Minibinder variants against a glutaredoxin domain-containing protein

The target is a glutaredoxin domain-containing protein from Actinomycetota.

Target sequence: MSNVILYSAAGCPLCAKYKTLLSQKGIRYEERDTSAKPALLNELAAKGIRQVPTVFVGDKHVAGFRPTALLELLPA

Starting binder: SNGKHLTDEEEDLFNALHQQIQGLSPDERRVGYRIPSILLTALIAAAEGRRGWRRIVRRARRKVRREARRFRETHPEVYRVFRRLLEQLRRRLQ

The two are predicted to dock like this:
Amino acid sequence: MSNVILYSAAGCPLCAKYKTLLSQKGIRYEERDTSAKPALLNELAAKGIRQVPTVFVGDKHVAGFRPTALLELLPA
Amino acid sequence: SNGKHLTDEEEDLFNALHQQIQGLSPDERRVGYRIPSILLTALIAAAEGRRGWRRIVRRARRKVRREARRFRETHPEVYRVFRRLLEQLRRRLQ
């Protein structure tokens, strides 16, 4: 089962929409809240990613709010 | 369609807007994040054909124009993306 990680921020409406999407799909995920722990933004920057929300599914990722692309990566 | 609520252009505009809001001061971000929430709710209502969705979209456009006004002078690039999303809402009313 692929490991799913959501990088999010407080007050981020697109992040909230992703949480709803993942929950509705029954996908277990780890939330990494960049507002609670700003150093997490350095983890994203090291990978060349400047955006939240960003979702990792195993070795792949979707940077930013791209729900169609995210759904294509998630398990059926 | 495959259940998609937003067009590719709308997704691009939301991502551009959200990224630009992330670059603002904390006080400006708190205000600025309300706008994508309003726009997203209205676009989804239109895409789903909810009862009264045209009224929801019109109200959202008015509220966004009001809320976005504070960014017009200080953050014209942010304001420009607000205007493009407002146009996307207008096109859905046609």
């Amino acid at each position: 089962m692929s490991n799913v990680i959501l990088y999010s921020a407080a007050g981020c409406p697109l992040c909230a929409k992703y949480k709803t999407l993942l929950s509705q799909k029954g996908i277990r995920y780890e939330e990494r809240d960049t507002s609670a722990k700003p150093a997490l933004l350095n983890e994203l920057a090291a990978k060349g990613i400047r955006q939240v929300p960003t979702v990792f599914v195993g070795d792949k990722h979707v940077a930013g709010f791209r729900p169609t692309a995210l759904l294509e990566l998630l398990p059926a | 369609s495959n259940g998609k609520h937003l067009t590719d252009e709308e997704e691009d505009l939301f991502n551009a807007l959200h990224q630009q809001i992330q670059g603002l001061s904390p006080d400006e971000r708190r205000v600025g994040y309300r706008i994508p929430s309003i726009l997203l709710t209205a676009l989804i209502a239109a895409a789903e054909g909810r009862r009264g969705w045209r009224r929801i979209v019109r109200r959202a456009r008015r509220k966004v124009r009001r809320e976005a006004r504070r960014f017009r002078e200080t953050h014209p690039e942010v304001y420009r993306v607000f205007r493009r999303l407002l146009e996307q809402l207008r096109r859905r009313l046609q």

All structures and binding changes described here are computed predictions, unconfirmed by measurement.

How does N15→L affect the starting binder? It probably underperforms by a wide margin. N15, in the binder's first helix, rests against target G64 and F65 and hydrogen bonds to the F65 backbone. Leucine's side chain cannot form that bond, which may explain why the variant has no reliable placement on the target.

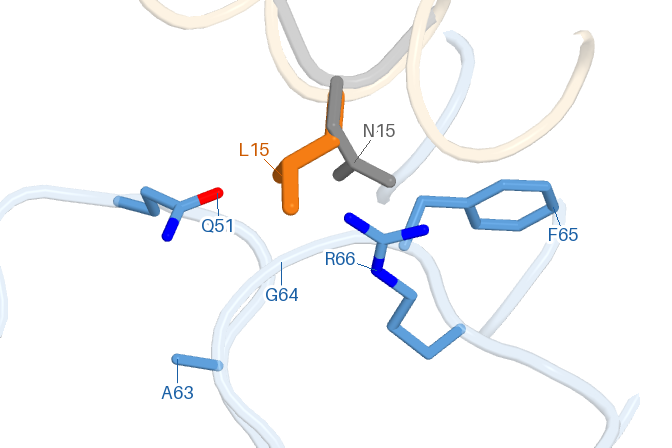
N15→L overlaid on the earlier pose, with the old side chain gray, the new one orange and target residues, including G64 and F65, blue. Here and below, any dashes link polar atoms that lie close in one sampled model; the text counts only contacts that most of the models share.

Which binds more tightly, the F14→L variant or the running best? The variant is predicted to, by far, and becomes the running best. The first-helix phenylalanine packs against target L14, which the new leucine only grazes. Binder H18 gains contact with target P13, and binder Y33 with target C12, so the smaller side chain may let the surfaces settle together.

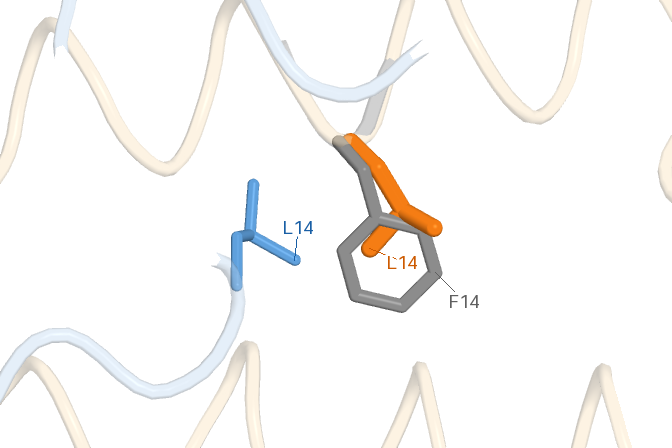
Binder F14→L beside target L14.

Where does H18→F + S37→W land relative to the running best? Far below it, by prediction. Binder F18 keeps histidine's contacts with target C12, P13 and L14 and adds V52, while W37, in the second helix, reaches target A16 as well as P13. Binder Y33 loses target C12. The added bulk may fit poorly, but neither mutation can be singled out.

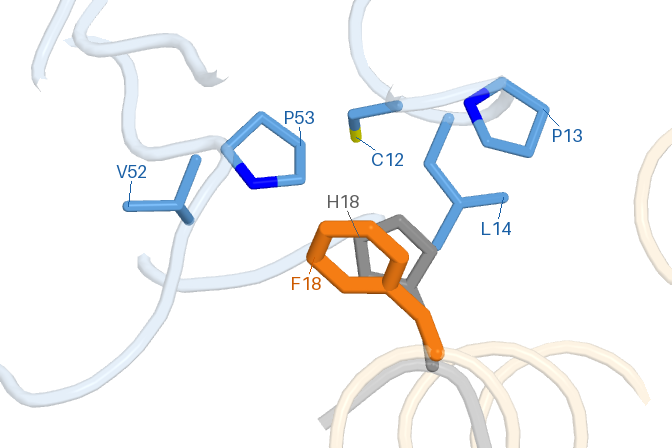
H18→F near target C12, P13, L14 and V52.

Does R34→E + L40→V weaken or strengthen the association? It greatly weakens predicted binding. Both sit in the binder's second helix, where position 34 makes no lasting target contact before or after. V40 keeps target K17 but loses F65, and the binder's H18 and Y33 both lose target C12. This pairing alone cannot show which mutation is responsible.

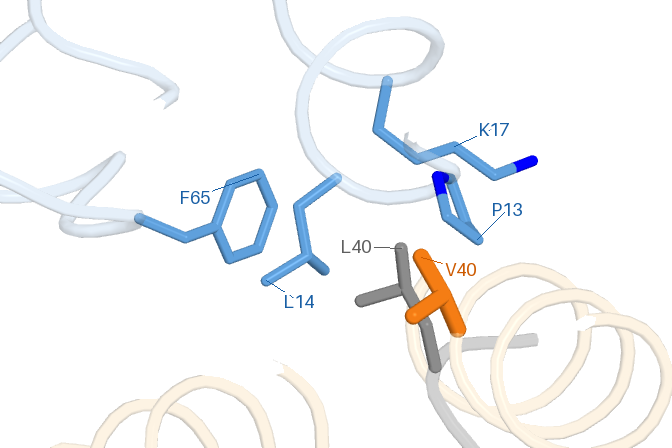
L40→V near target K17 and F65.

What does H18→Y + T41→E do to the binder? It probably underperforms the running best. Binder Y18 touches the same residues as histidine, and second-helix position 41, previously unengaged, forms a salt bridge with target K17. However, binder Y33 loses target C12 and binder P36 loses target P13, losses that may outweigh the new charge pair.

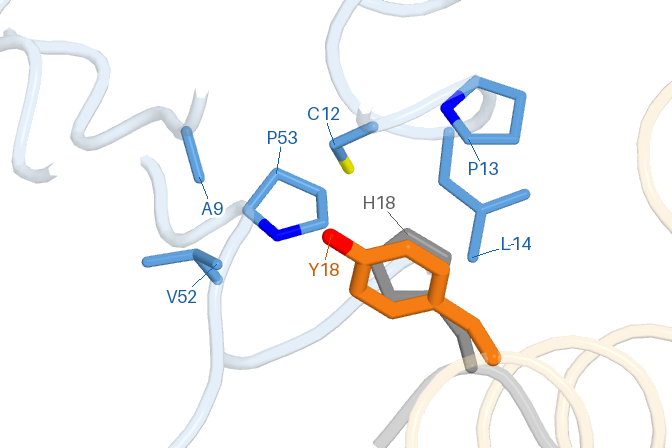
H18→Y near target C12, P13 and L14.

Between D12→W + Y33→I and the running best, which binds more tightly? The running best is expected to, by a long way. The mutations remove first-helix D12's salt bridge to target R66 and the second-helix ring lying against target G11, C12 and P13. No dependable bound arrangement emerges, and either loss could contribute.

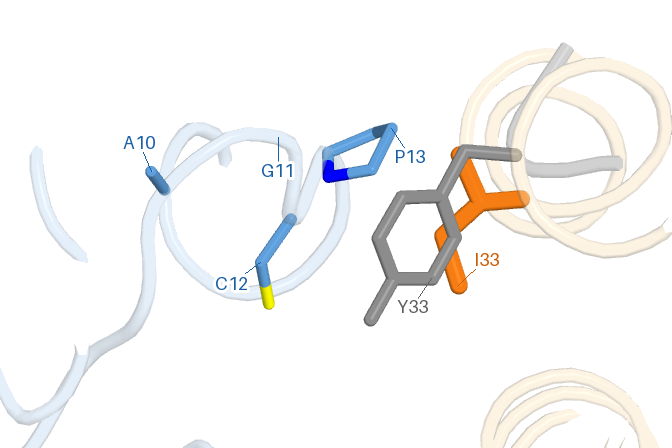
Y33→I near target G11, C12 and P13.

Where does E11→F + S37→F rank against the running best? It is predicted to fall far below. Binder E11, in the first helix, forms a salt bridge with target R66, and the small S37 sits against target P13. Phenylalanines remove the charge and may crowd the proline, though the complex is too uncertain to tell.

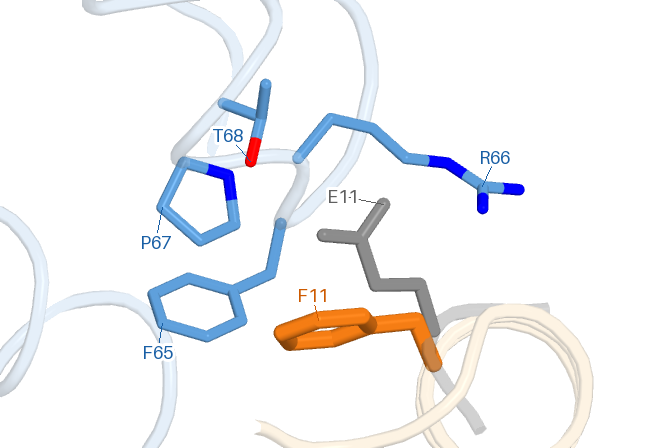
E11→F near target R66, P67 and T68.

Does Q22→Y strengthen or weaken the association? It weakens it in the model. Glutamine, in the binder's first helix, only brushes target R50 and V52, and tyrosine finds no stable contact. So small a change in contacts does not explain the result.

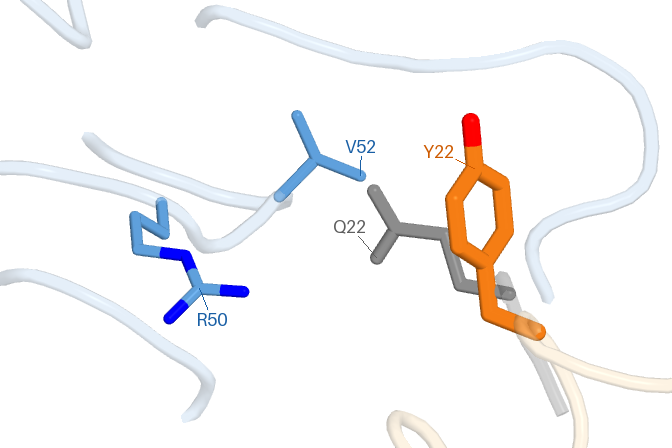
Q22→Y near target R50 and V52.

How does L40→V alone affect the binder? It probably matches the running best, which keeps its leucine. Valine, also aliphatic, preserves packing against target K17 and F65 and adds L14, while binder T41 gains a hydrogen bond to K17. This implicates R34→E, alone or in combination, in the earlier pair's decline, despite its lack of steady target contact.

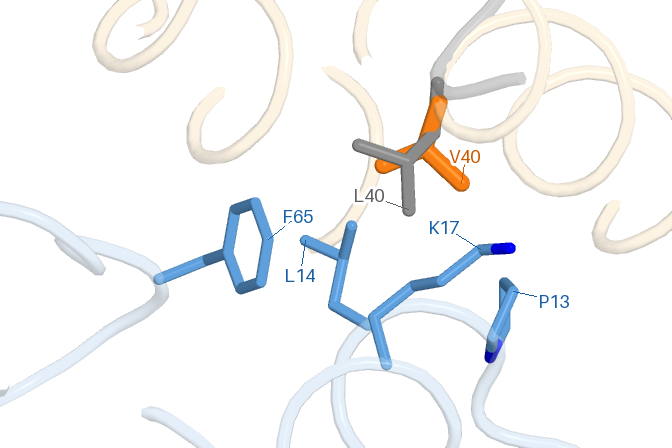
L40→V near target L14, K17 and F65.

Which holds the target more tightly, L40→K or the running best? The prediction strongly favors the running best, and the variant cannot be placed with confidence. Binder L40 lies against target F65 and K17. Lysine would put a positive charge beside a nonpolar ring and another lysine, a likely mismatch.

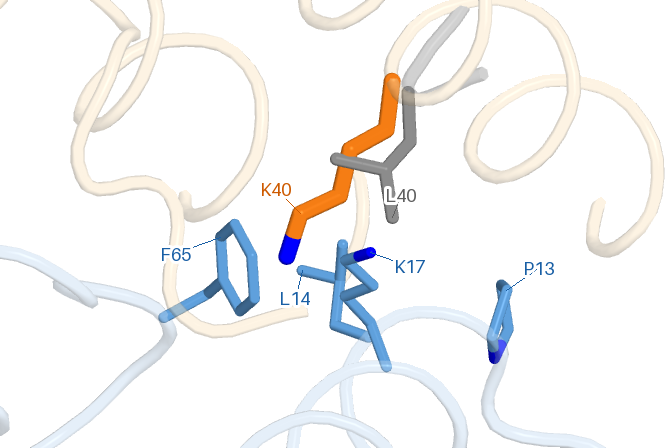
L40→K overlaid on the earlier pose, near target K17 and F65.

Where does Y33→S + L40→Y land? Its computed binding is far below the running best's. Binder S33 retains only a glancing contact with target P13, giving up G11 and C12. Y40 still meets target K17 and F65, but the binder shifts, and its N15 and H18 lose packing. Shrinking one side chain while enlarging another may unsettle the fit.

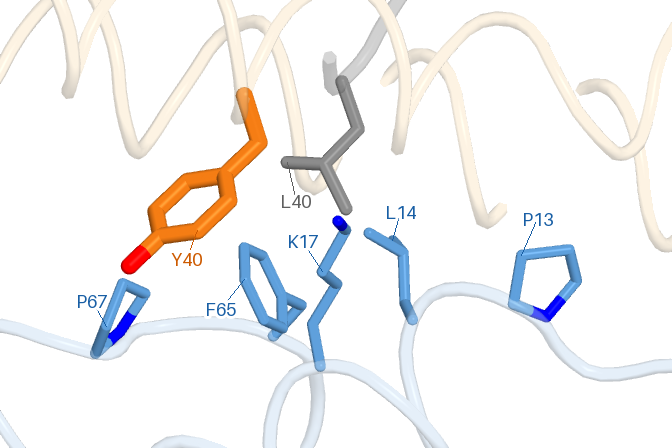
L40→Y near target L14, K17 and F65.

Does E11→R + L14→K weaken or strengthen the association? It is predicted to weaken it sharply, leaving no trustworthy bound structure. Arginine replaces the binder's salt bridge to target R66 with a like charge, and lysine brings charge near the target's nonpolar L14. Either could be costly.

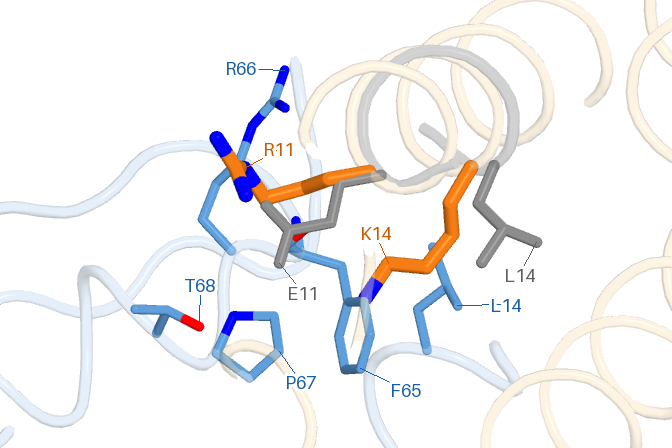
Binder E11→R + L14→K overlaid on the earlier pose, near target L14, F65 and R66.

What effect does Y33→T have? The variant probably underperforms the running best. Tyrosine covers target G11, C12 and P13, whereas threonine only skims G11 and P13, and binder H18 and P36 also lose P13. New hydrogen bonds from the first helix to target T68 and V52 apparently do not make up for the lost packing.

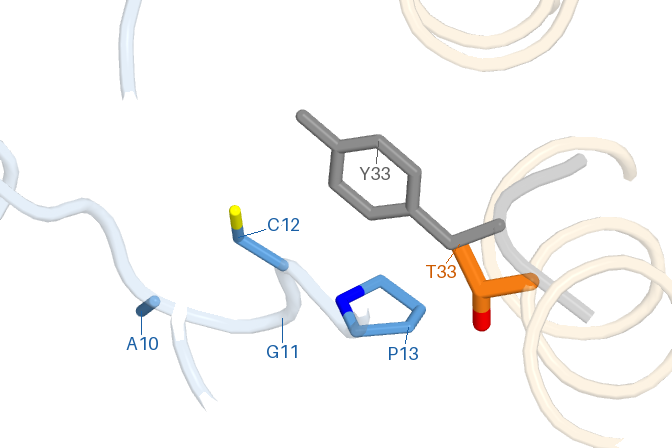
Y33→T near target G11, C12 and P13.

Which binds more tightly, H5→R + Y33→R or the running best? The running best does, in the model. In a binder loop, R5 firms up histidine's faint contact with target T68 and forms a salt bridge with target E72. But R33 keeps only target G11, and binder H18 and P36 lose target P13. Again, gains elsewhere seem not to repay losses around this proline.

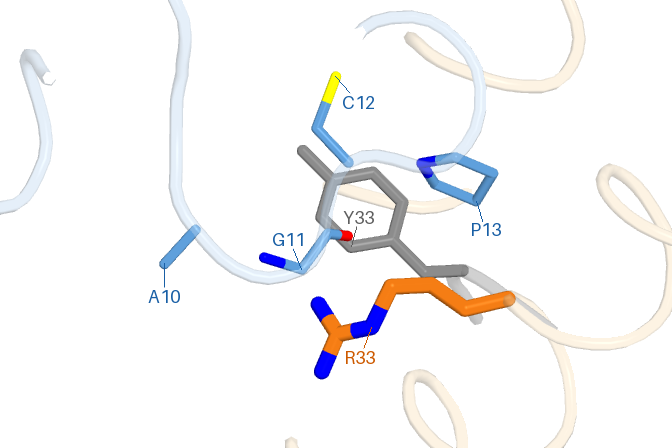
Y33→R near target G11, C12 and P13.

Where does Y33→N + P36→L land relative to the running best? Far above it, by prediction, and both mutations are carried forward. Binder N33 gives up target C12 but keeps P13 and hydrogen bonds to the G11 backbone. L36 extends proline's contact with target P13 to target L14, and leucine may also suit the second helix better. Binder H18 loses P13 but bonds to the target V52 backbone, and binder L40 gains target L14. Neither mutation is tested alone, so the credit belongs to the pair.

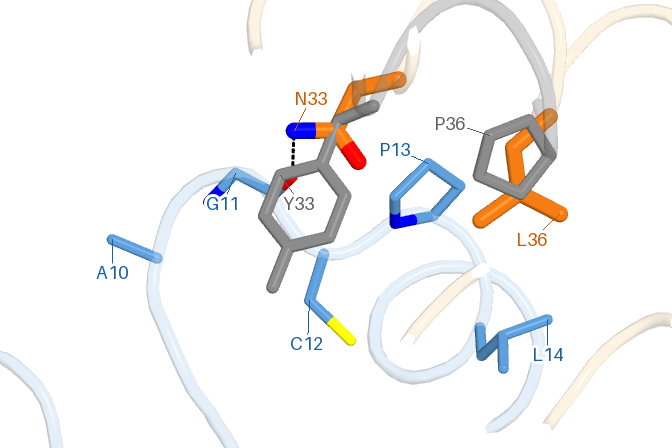
Y33→N + P36→L near target G11, P13 and L14.

Does N15→Y + L40→Y strengthen or weaken the association? It severely weakens predicted binding, and no convincing placement remains. Binder N15's hydrogen bond to the target F65 backbone and L40's fit against target L14, K17 and F65 are exchanged for rings that may be too large for either site.

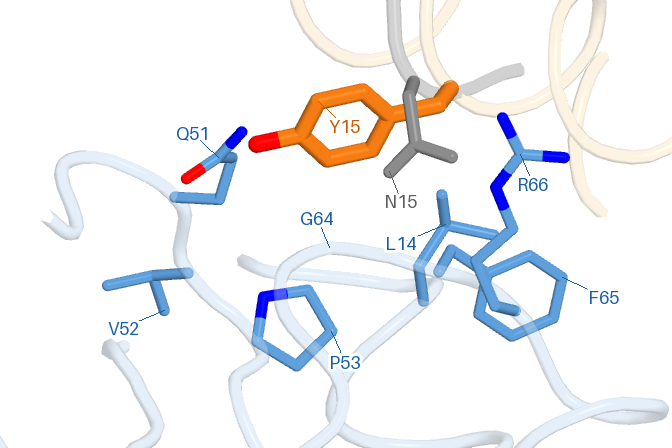
N15→Y near target G64, F65 and R66.

How does L40→R + I44→W affect the binder? It probably falls far short of the running best. Both original second-helix residues pack against target K17. Arginine could repel that lysine and tryptophan could crowd it, but the variant's position is too uncertain to separate these ideas.

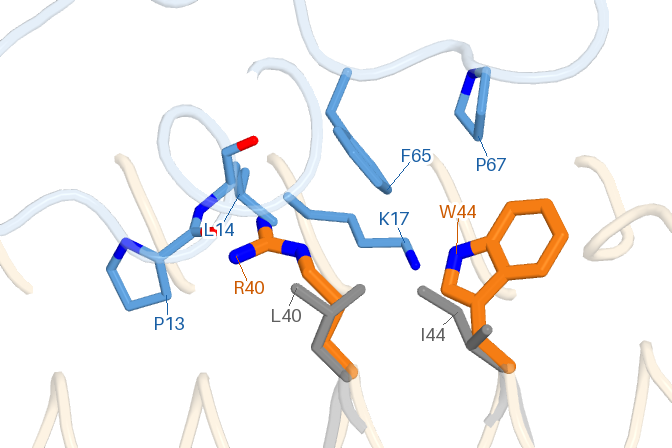
L40→R + I44→W overlaid on the earlier pose, near target L14, K17 and F65.

Which binds more tightly, E11→Y + D12→E or the running best? The running best is predicted to. Binder Y11 packs along target F65, R66 and P67 but gives up the salt bridge to R66 and the hydrogen bond to T68. Binder E12, though still acidic, scarcely meets R66. Losing the charge pairing with this arginine is a plausible cause.

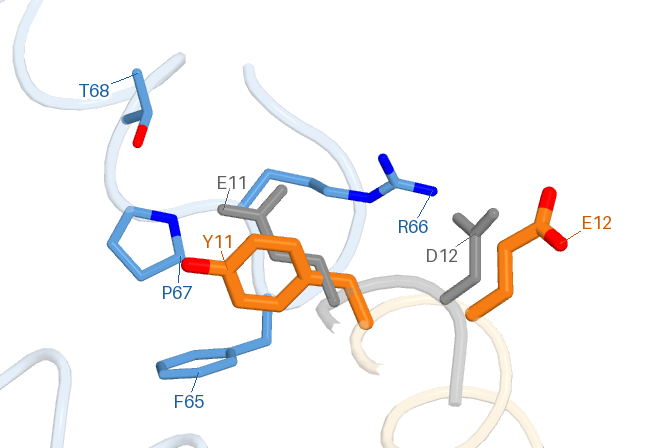
E11→Y + D12→E near target F65, R66, P67 and T68.

The best design overall carries F14→L + Y33→N + P36→L. It is predicted to bind far better than the start, with a confidently modelled interface.

Its sequence: SNGKHLTDEEEDLLNALHQQIQGLSPDERRVGNRILSILLTALIAAAEGRRGWRRIVRRARRKVRREARRFRETHPEVYRVFRRLLEQLRRRLQ

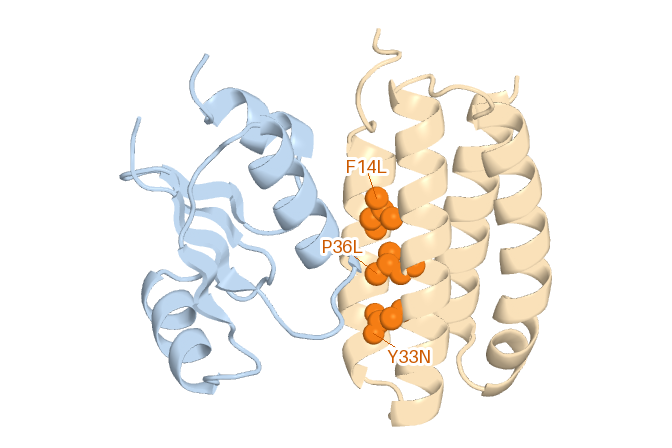
The whole complex, with the target pale blue, the binder pale orange and the side chains from F14→L + Y33→N + P36→L as orange spheres.

On the binder's first helix, the predictions favor acidic E11 and D12 facing target R66, asparagine at 15 bonding to the target F65 backbone, and histidine at 18 bonding to the target V52 backbone. Leucine is preferred to phenylalanine at binder position 14. On the second helix, they favor N33 together with L36 against target G11, P13 and L14, a small residue at 37, and aliphatic side chains beside target K17: leucine or valine at 40 and isoleucine at 44. The evidence for binder positions 11, 12, 18, 36, 37 and 44 comes only from paired mutations.

The predictions disfavor leucine at binder position 15, tyrosine at 22, positive charge at 40 and probably glutamate at 34. Every variant that adds a large aromatic residue ranks lower, as do those that gain an outlying salt bridge while giving up packing around target P13.